# Nanobody mutants against a bacterial YdhG-like domain-containing protein

Target sequence: MIDKTNSFDEYLAHCDENVKNRLILIRNIIKEEAPEAVEKISYGMPTFYLTENLVHFAASKHHIGFYPTPSGVEFVQSELDSYHWSKGAIRFSLYKPIPEELIRKIVRFRVLEVLNKHDNQNKGS

Starting nanobody, numbered sequentially along the chain: QVQLVESGGGLVQAEGSLRLSCLVSGDVKLILSIGWYRQAPGKQREFVARILFTGRLEYADSVRGRFTISKDNSKKTLYLQMGSLQPEDTAVYYCRLSRLDVYWGQGTQVTVSS

In silico complex, binder last:
């Protein structure tokens, strides 16, 4: 049985057309920067997973929430003056362009963080 | 810190072959991917092929079966073997290395004459 409620396409089907292009753009950016990550739905949100959850993102009425974990937010904290953000979340207003380079930077950081953790465990150092 | 220098470009007849090289220098721990992109006149830079950190190879559909990406870690060199070249493959070819930052080479011109 195909679980249609657990895919990005099914998630998009429940979204307004206005937000769909932004979600697709974000998904494509993450796929390009983290090509070995597995897509899934977690906590009702589009999620990319590489040995652990890398990032989540989800549409809200007036923004897209981006959830790169607290370390992901901290990594770019000095670049967030014009964004609403919290310990584990950054809000991308639906009334402004998606900050593509910021997202790429966060995703690369998160992939390196996860790989470095995995590499240290395997080396036993 | 990381420098990429491409070589091996040139003029070749259609159906011909070329091998591009990209020499990597600097501190290159934890590379996420290394690969080739190209930019034809009047077009956006586009993906050609890359090697992922797991060793998995990815190719654009337009070059699959004709191009082969490989690397030699002892020489710190990435290669692109291009076969069955067509005029549509004419472009500046760029080496790209991705880690925390993204690094590009200066590019090498490939011109395929009909």
């Amino acid at each position: 049985m195909i679980d249609k409620t657990n895919s990005f396409d099914e998630y998009l089907a429940h979204c307004d057309e206005n937000v769909k292009n932004r979600l697709i753009l974000i998904r494509n950016i993450i796929k390009e920067e983290a090509p070995e990550a597995v897509e899934k739905i977690s906590y009702g949100m589009p999620t990319f997973y590489l040995t652990e959850n890398l990032v989540h993102f989800a549409a809200s009425k007036h923004h897209i929430g981006f959830y790169p974990t607290p370390s992901g937010v901290e990594f770019v904290q000095s670049e967030l003056d014009s964004y609403h953000w919290s310990k584990g979340a950054i809000r991308f207003s639906l009334y402004k362009p998606i900050p593509e380079e910021l997202i790429r930077k966060i995703v690369r950081f998160r992939v390196l963080e996860v790989l470095n953790k995995h590499d240290n465990q395997n080396k036993g150092s | 810190q990381v420098q990429l220098v491409e070589s091996g470009g040139g003029l070749v007849q259609a159906e011909g072959s070329l091998r591009l090289s990209c020499l990597v220098s600097g501190d290159v721990k934890l590379i996420l991917s290394i690969g080739w992109y190209r930019q034809a006149p009047g077009k956006q830079r586009e993906f050609v092929a890359r090697i992922l950190f797991t060793g998995r190879l990815e190719y654009a559909d337009s070059v699959r079966g004709r191009f082969t990406i490989s690397k030699d870690n002892s020489k710190k060199t990435l290669y692109l073997q291009m076969g069955s070249l067509q005029p549509e493959d004419t472009a500046v070819y760029y080496c790209r290395l991705s880690r925390l930052d993204v690094y590009w080479g200066q590019g090498t011109q490939v011109t395929v004459s009909s």

All structures here are computed, and so is every judgement of whether a change strengthens, weakens or preserves binding; nothing is measured.

## The CDR3 contact with the target helices

The first mutant changes L to F at position 100 of the binder, which probably leaves it binding less tightly. In CDR3, both residues lie against target F75, F109 and L112 and keep a backbone hydrogen bond to target R108. Elsewhere, binder R50 loses touch with target P35, and binder T54 loses its backbone bond to target E36. The larger ring may shift the binder slightly, though the local contacts do not explain the loss. The starting design remains the template, the best design so far, on which each mutant is built.

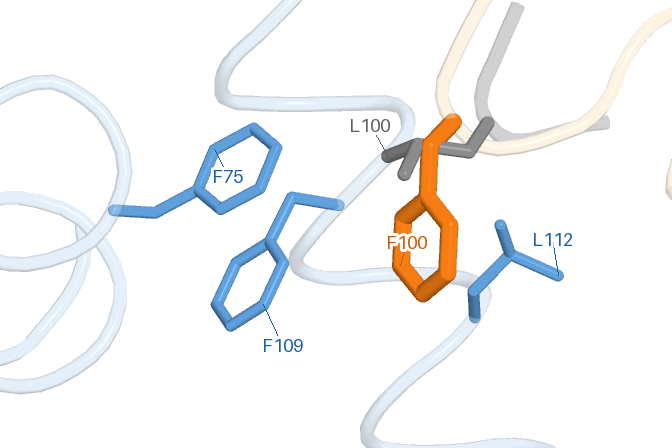
L to F at position 100, with the old side chain in gray, the new one in orange and target F75, F109 and L112 in blue. Here and below, any dashes link polar atoms that lie close in one sampled model; only those that persist from model to model count as bonds in the text.

## CDR2 and the target loop at P35 and E36

Changing R to Y at position 50 brings a large predicted loss of binding. The CDR2 arginine donates a hydrogen bond to the backbone of target E32 and rests on P35, whereas tyrosine only grazes P35. The backbone bond from binder R99 to target R108 also disappears. A rigid ring seems a poor substitute for a long, flexible donor.

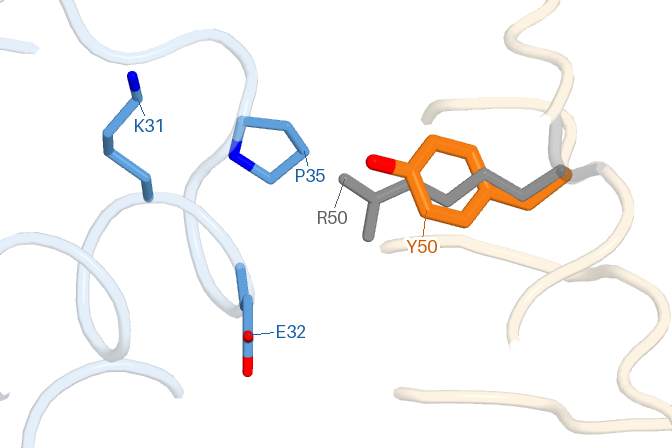
R to Y at position 50, beside target K31, E32 and P35.

In the model, T to V at position 54 appears to compromise binding severely. Threonine hydrogen-bonds to target E36 through both side chain and backbone. Valine keeps the packing but neither bond, and binder R99 again loses its bond to target R108. The two side chains are similar in shape, which points to the hydroxyl as the important feature.

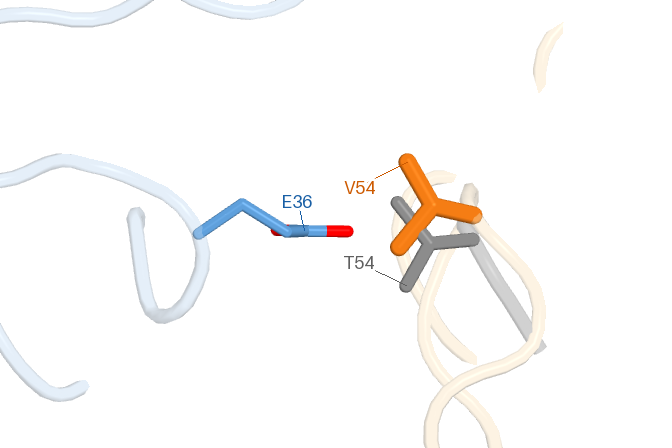
T to V at position 54, beside target E36.

L to F at position 52 probably leaves the binder holding the target far less tightly. Leucine sits against target P35 and E36. With phenylalanine, no reliable bound arrangement emerges, so crowding against this loop is only a conjecture.

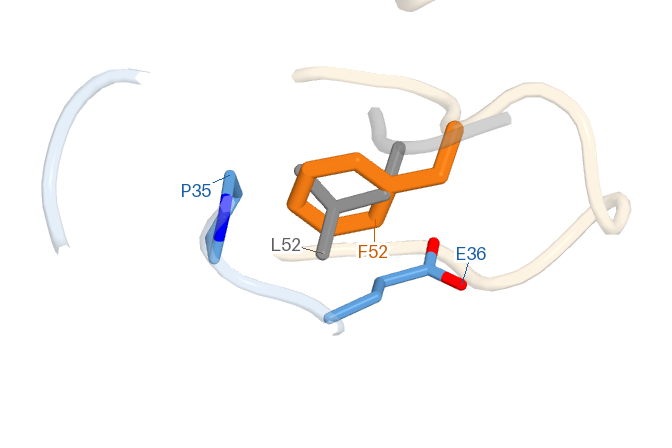
L to F at position 52, beside target P35 and E36.

For R to S at position 50, the computed consequence is a loss. Serine makes no lasting contact with the target and is presumably too short to reach E32 or P35 as arginine does. The bond from binder R99 to target R108 is also lost. None of these CDR2 changes is kept.

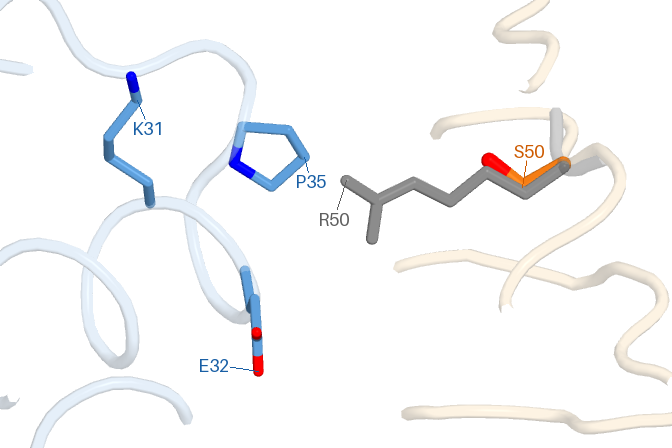
R to S at position 50, beside target K31, E32 and P35.

## CDR3 and CDR1 along the helix from R108 to D119

By calculation, L to V at position 100 appears to be neutral. Valine gives up target F109 but retains F75, L112 and the backbone bond to R108, while binder T54 loses its backbone bond to target E36. Partial coverage of this hydrophobic patch seems sufficient. The template keeps leucine.

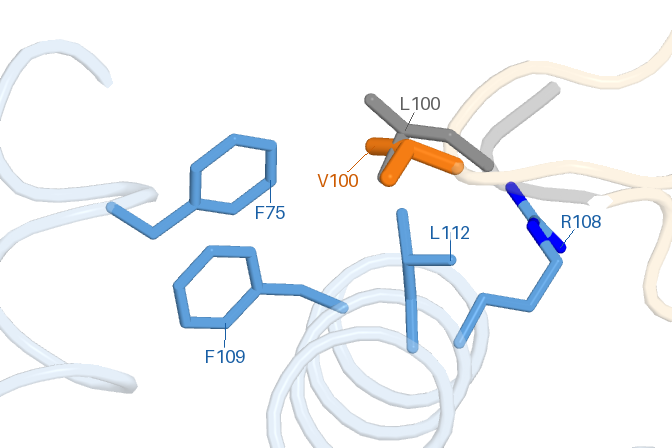
L to V at position 100, beside target F75, R108, F109 and L112.

Changing L to R at position 30 probably tightens binding. In CDR1, leucine merely leans on target N116, while arginine hydrogen-bonds to it and forms a salt bridge with D119. A long cationic side chain suits this polar, acidic end of the helix, and apparently outweighs the loss of the backbone bond between binder T54 and target E36. This mutant becomes the template.

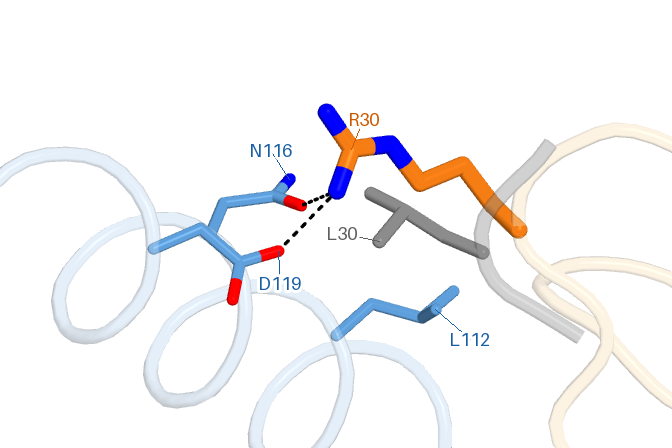
L to R at position 30, beside target L112, N116 and D119.

R to S at position 99 yields a predicted gain. Both residues bond to target R108 through the backbone, so the contacts do not account for the difference. Removing a positive charge near a target arginine may help, as may shedding a flexible side chain with no partner. S99 joins R30 in the template.

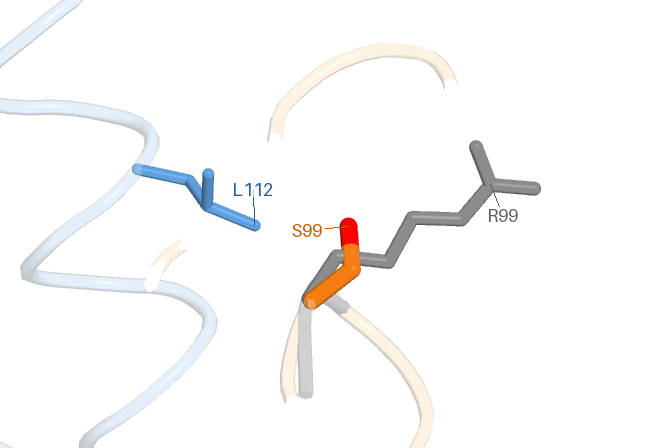
R to S at position 99, beside target L112.

In the model, L to V at position 32 appears to compromise binding. The CDR1 leucine covers target R108, V111 and L112, but valine reaches only the latter two, and binder S99 loses its backbone bond to R108. Binder Y37 gains a hydrogen bond to target E32, while binder R96 approaches the like charge of target R104. The shorter side chain may let the binder settle differently on the helix, and leucine stays.

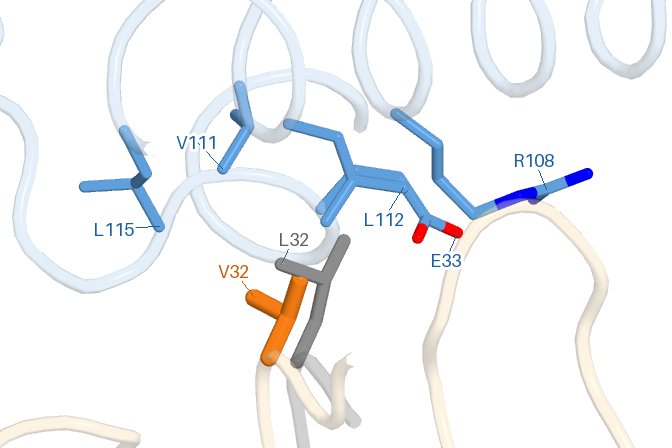
L to V at position 32, beside target E33, R108, V111, L112 and L115.

## CDR2 and CDR3 around the acidic residues E33 and E36

F to Y at position 53 probably makes the binder hold on more tightly. Either CDR2 ring lies against target E36 and L115, and no new hydrogen bond appears to explain the gain. The hydroxyl may simply suit a partly polar site. Y53 is carried forward with R30 and S99.

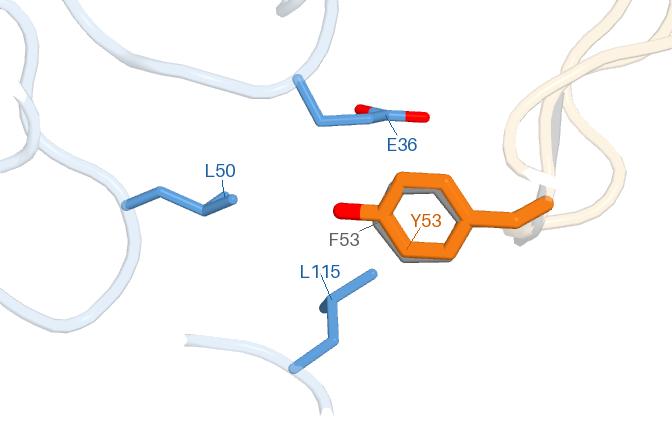
F to Y at position 53, beside target E36, L50 and L115.

Changing R to M at position 96 makes no appreciable difference to computed binding. The arginine, in CDR3, forms a salt bridge with target E33 but also sits near the positive R108. Methionine has no persistent target contact, so an attraction and a repulsion may have been removed together. The template is unchanged.

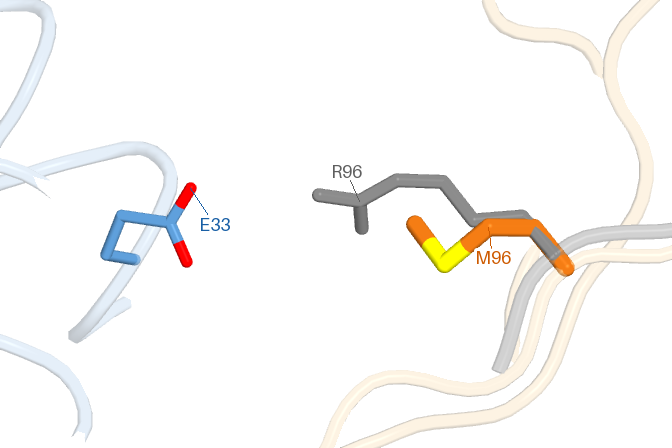
R to M at position 96, beside target E33.

By calculation, T to E at position 54 appears to weaken binding. Glutamate still touches target E36, but replaces threonine's hydrogen bond with a close approach of two negative charges. Like the valine mutant, this suggests that E36 needs a donor here, and threonine is retained.

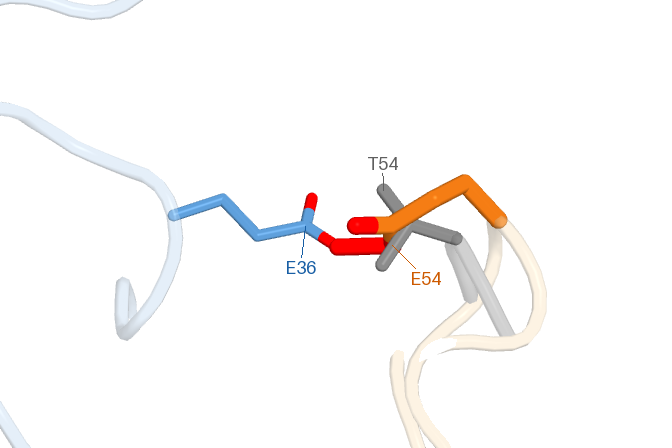
T to E at position 54, beside target E36.

S to K at position 98 probably leaves the binder binding much less tightly. The CDR3 serine only brushes target E33 and R108, whereas lysine forms a salt bridge with E33 and packs against R108. However, binder R96 loses its own bridge to E33, and binder R50 loses both target E32 and P35. The new salt bridge seems to come at the expense of established contacts, and the change is dropped.

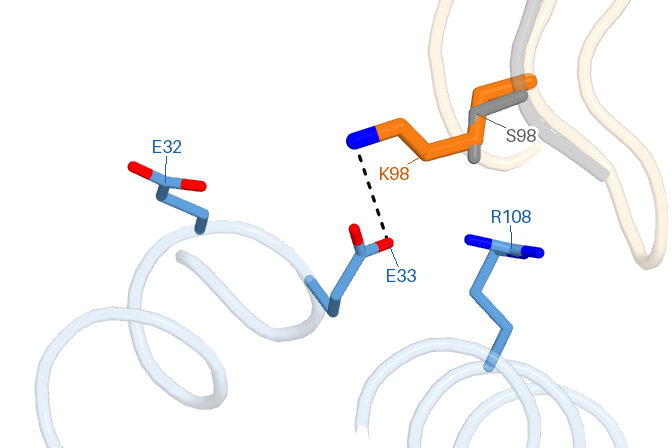
S to K at position 98, beside target E32, E33 and R108.

For E to L at position 58, the predicted consequence is no difference. Leucine in this CDR2 position rests on target P35, which glutamate hardly reaches. In exchange, binder R50 comes off P35, and binder R56 loses a hydrogen bond to that proline's backbone. The trade appears even, and E58 stays.

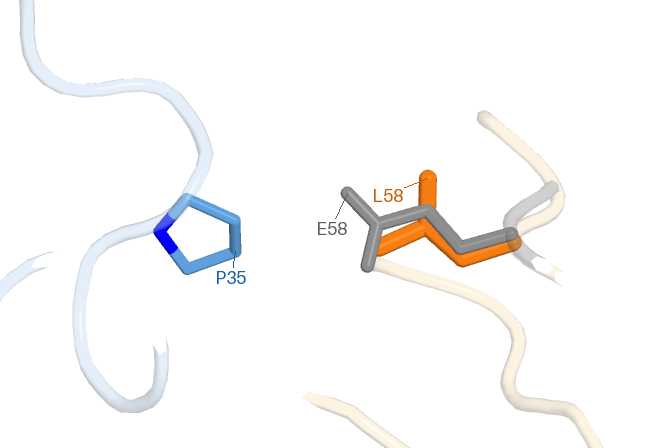
E to L at position 58, beside target P35.

In the model, R to K at position 50 appears to compromise binding. Lysine preserves the charge but makes only glancing contact with target E32, without the backbone bond or the packing on P35. Together with the tyrosine and serine mutants, this suggests a need for arginine's reach and guanidinium group, so arginine remains.

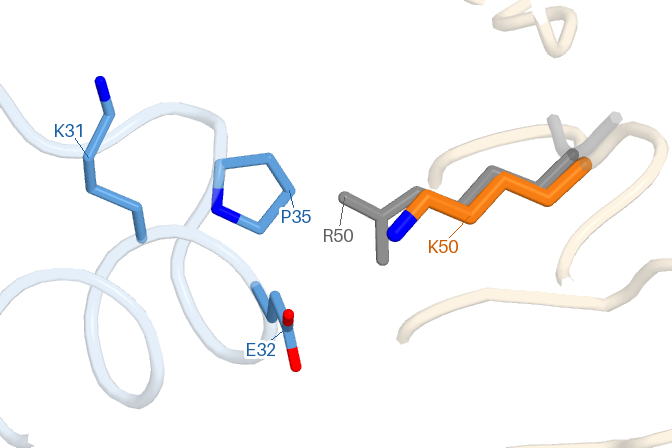
R to K at position 50, beside target K31, E32 and P35.

## CDR3 positions 98 and 100

L to A at position 100 probably loosens binding. Alanine scarcely touches target R108 and L112, giving up leucine's packing on F75 and F109 along with the backbone bond to R108. Valine is tolerated here, but a lone methyl group seems too little to cover the patch. The change is not kept.

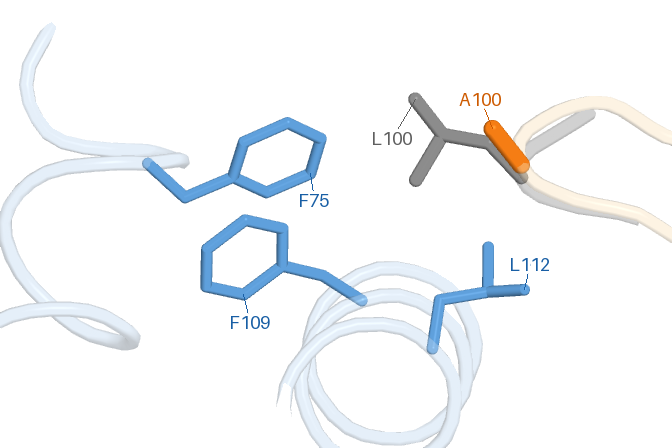
L to A at position 100, beside target F75, F109 and L112.

Changing S to D at position 98 has no clear effect on predicted binding. Where serine makes only faint contact, aspartate puts a negative charge near target E33, and binder R96 loses its salt bridge to that residue. As with the methionine mutant at 96, the bridge seems dispensable. Since even an unfavorable charge is tolerated, lysine's failure here may owe more to its length. Serine stays.

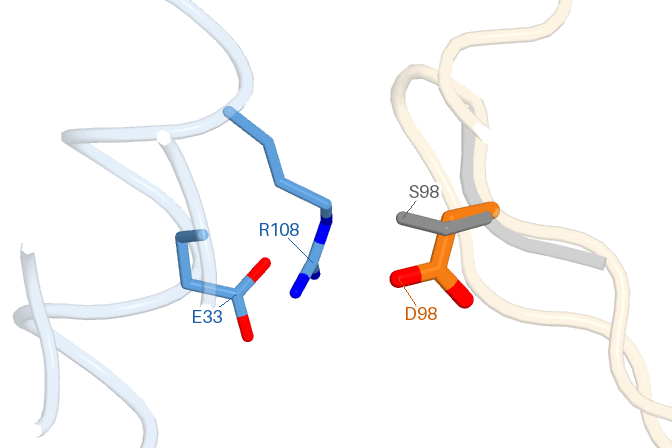
S to D at position 98, beside target E33 and R108.

By calculation, L to Q at position 100 appears to be neutral. Glutamine retains the packing on target F75, F109 and L112 and the backbone bond to R108, and adds a hydrogen bond to the backbone of K105. That bond may offset the cost of placing an amide on a hydrophobic surface. Across the mutants at this position, intermediate size seems to matter more than strict hydrophobicity. Leucine remains in the template.

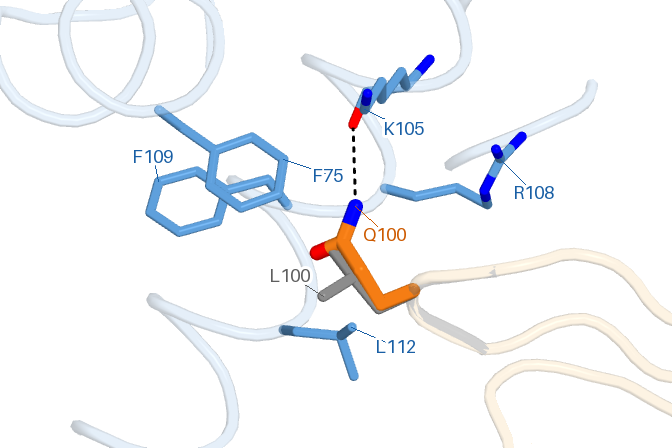
L to Q at position 100, beside target F75, K105, R108, F109 and L112.

## CDR2 between E36 and L115

Y to D at position 53 probably leaves the binder binding less tightly. Aspartate keeps contact with target L115 but loses tyrosine's packing on E36, and binder R56 no longer bonds to the backbone of target P35. A short acid presumably cannot span the site as either aromatic ring does, and its charge is ill suited to the neighborhood of E36. Tyrosine is retained.

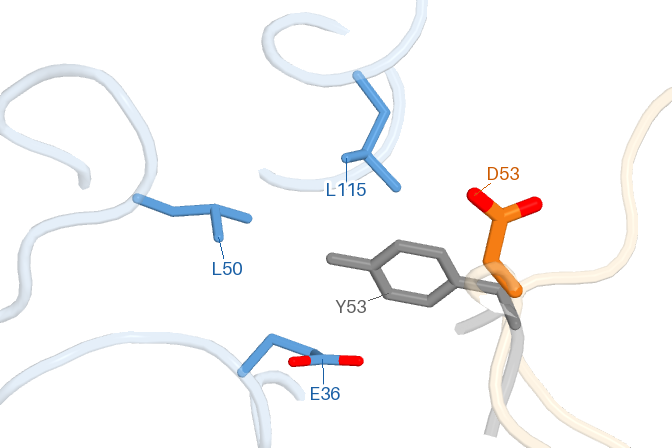
Y to D at position 53, beside target E36, L50 and L115.

## The resulting complex

The best design overall carries three changes: L to R at position 30, F to Y at position 53 and R to S at position 99. It is predicted to bind far better than the starting nanobody, and its interface is modelled with confidence.

Final sequence: QVQLVESGGGLVQAEGSLRLSCLVSGDVKRILSIGWYRQAPGKQREFVARILYTGRLEYADSVRGRFTISKDNSKKTLYLQMGSLQPEDTAVYYCRLSSLDVYWGQGTQVTVSS

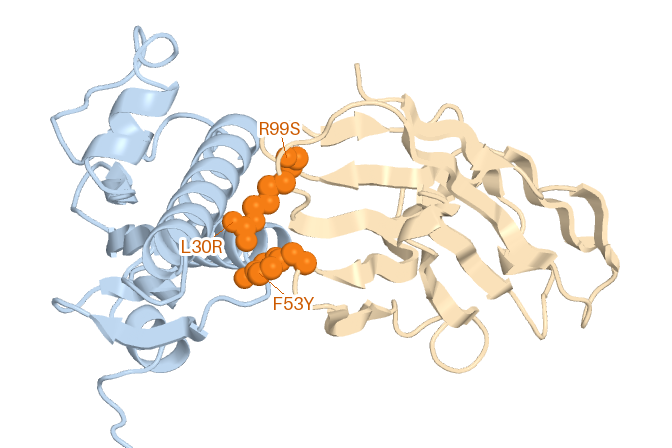
The whole final complex, with the target in pale blue, the binder in pale orange and the side chains that differ from the start as orange spheres.

## What the predictions favor for this target

On the target's helical face, the predictions favor mid-sized side chains. Binder L32 covers target R108, V111 and L112, and shortening it to valine is unfavorable. Position 100 accepts leucine, valine or glutamine against the patch formed by target F75, F109 and L112, while alanine seems too small and phenylalanine too large. Serine is preferred to arginine at position 99, where the contact with target R108 runs through the backbone. At the helix end, arginine at position 30 engages target N116 and D119, and in the final model also L112 and L115.

Around the target loop, the preferences are narrow. They call for arginine at binder position 50 to reach the backbone of target E32, leucine at 52 against P35 and E36, an aromatic ring at 53 (tyrosine ahead of phenylalanine) between E36 and L115, and threonine's hydroxyl at 54 for E36. Binder R56 adds a salt bridge to E36 and a bond to the P35 backbone, though it is never varied.

The predictions argue against acids at binder positions 53 and 54, aromatic rings at 50 and 52, and lysine at 98. Salt bridges to target E33 appear to offer little, and a new contact that displaces those of binder R50 brings no predicted benefit.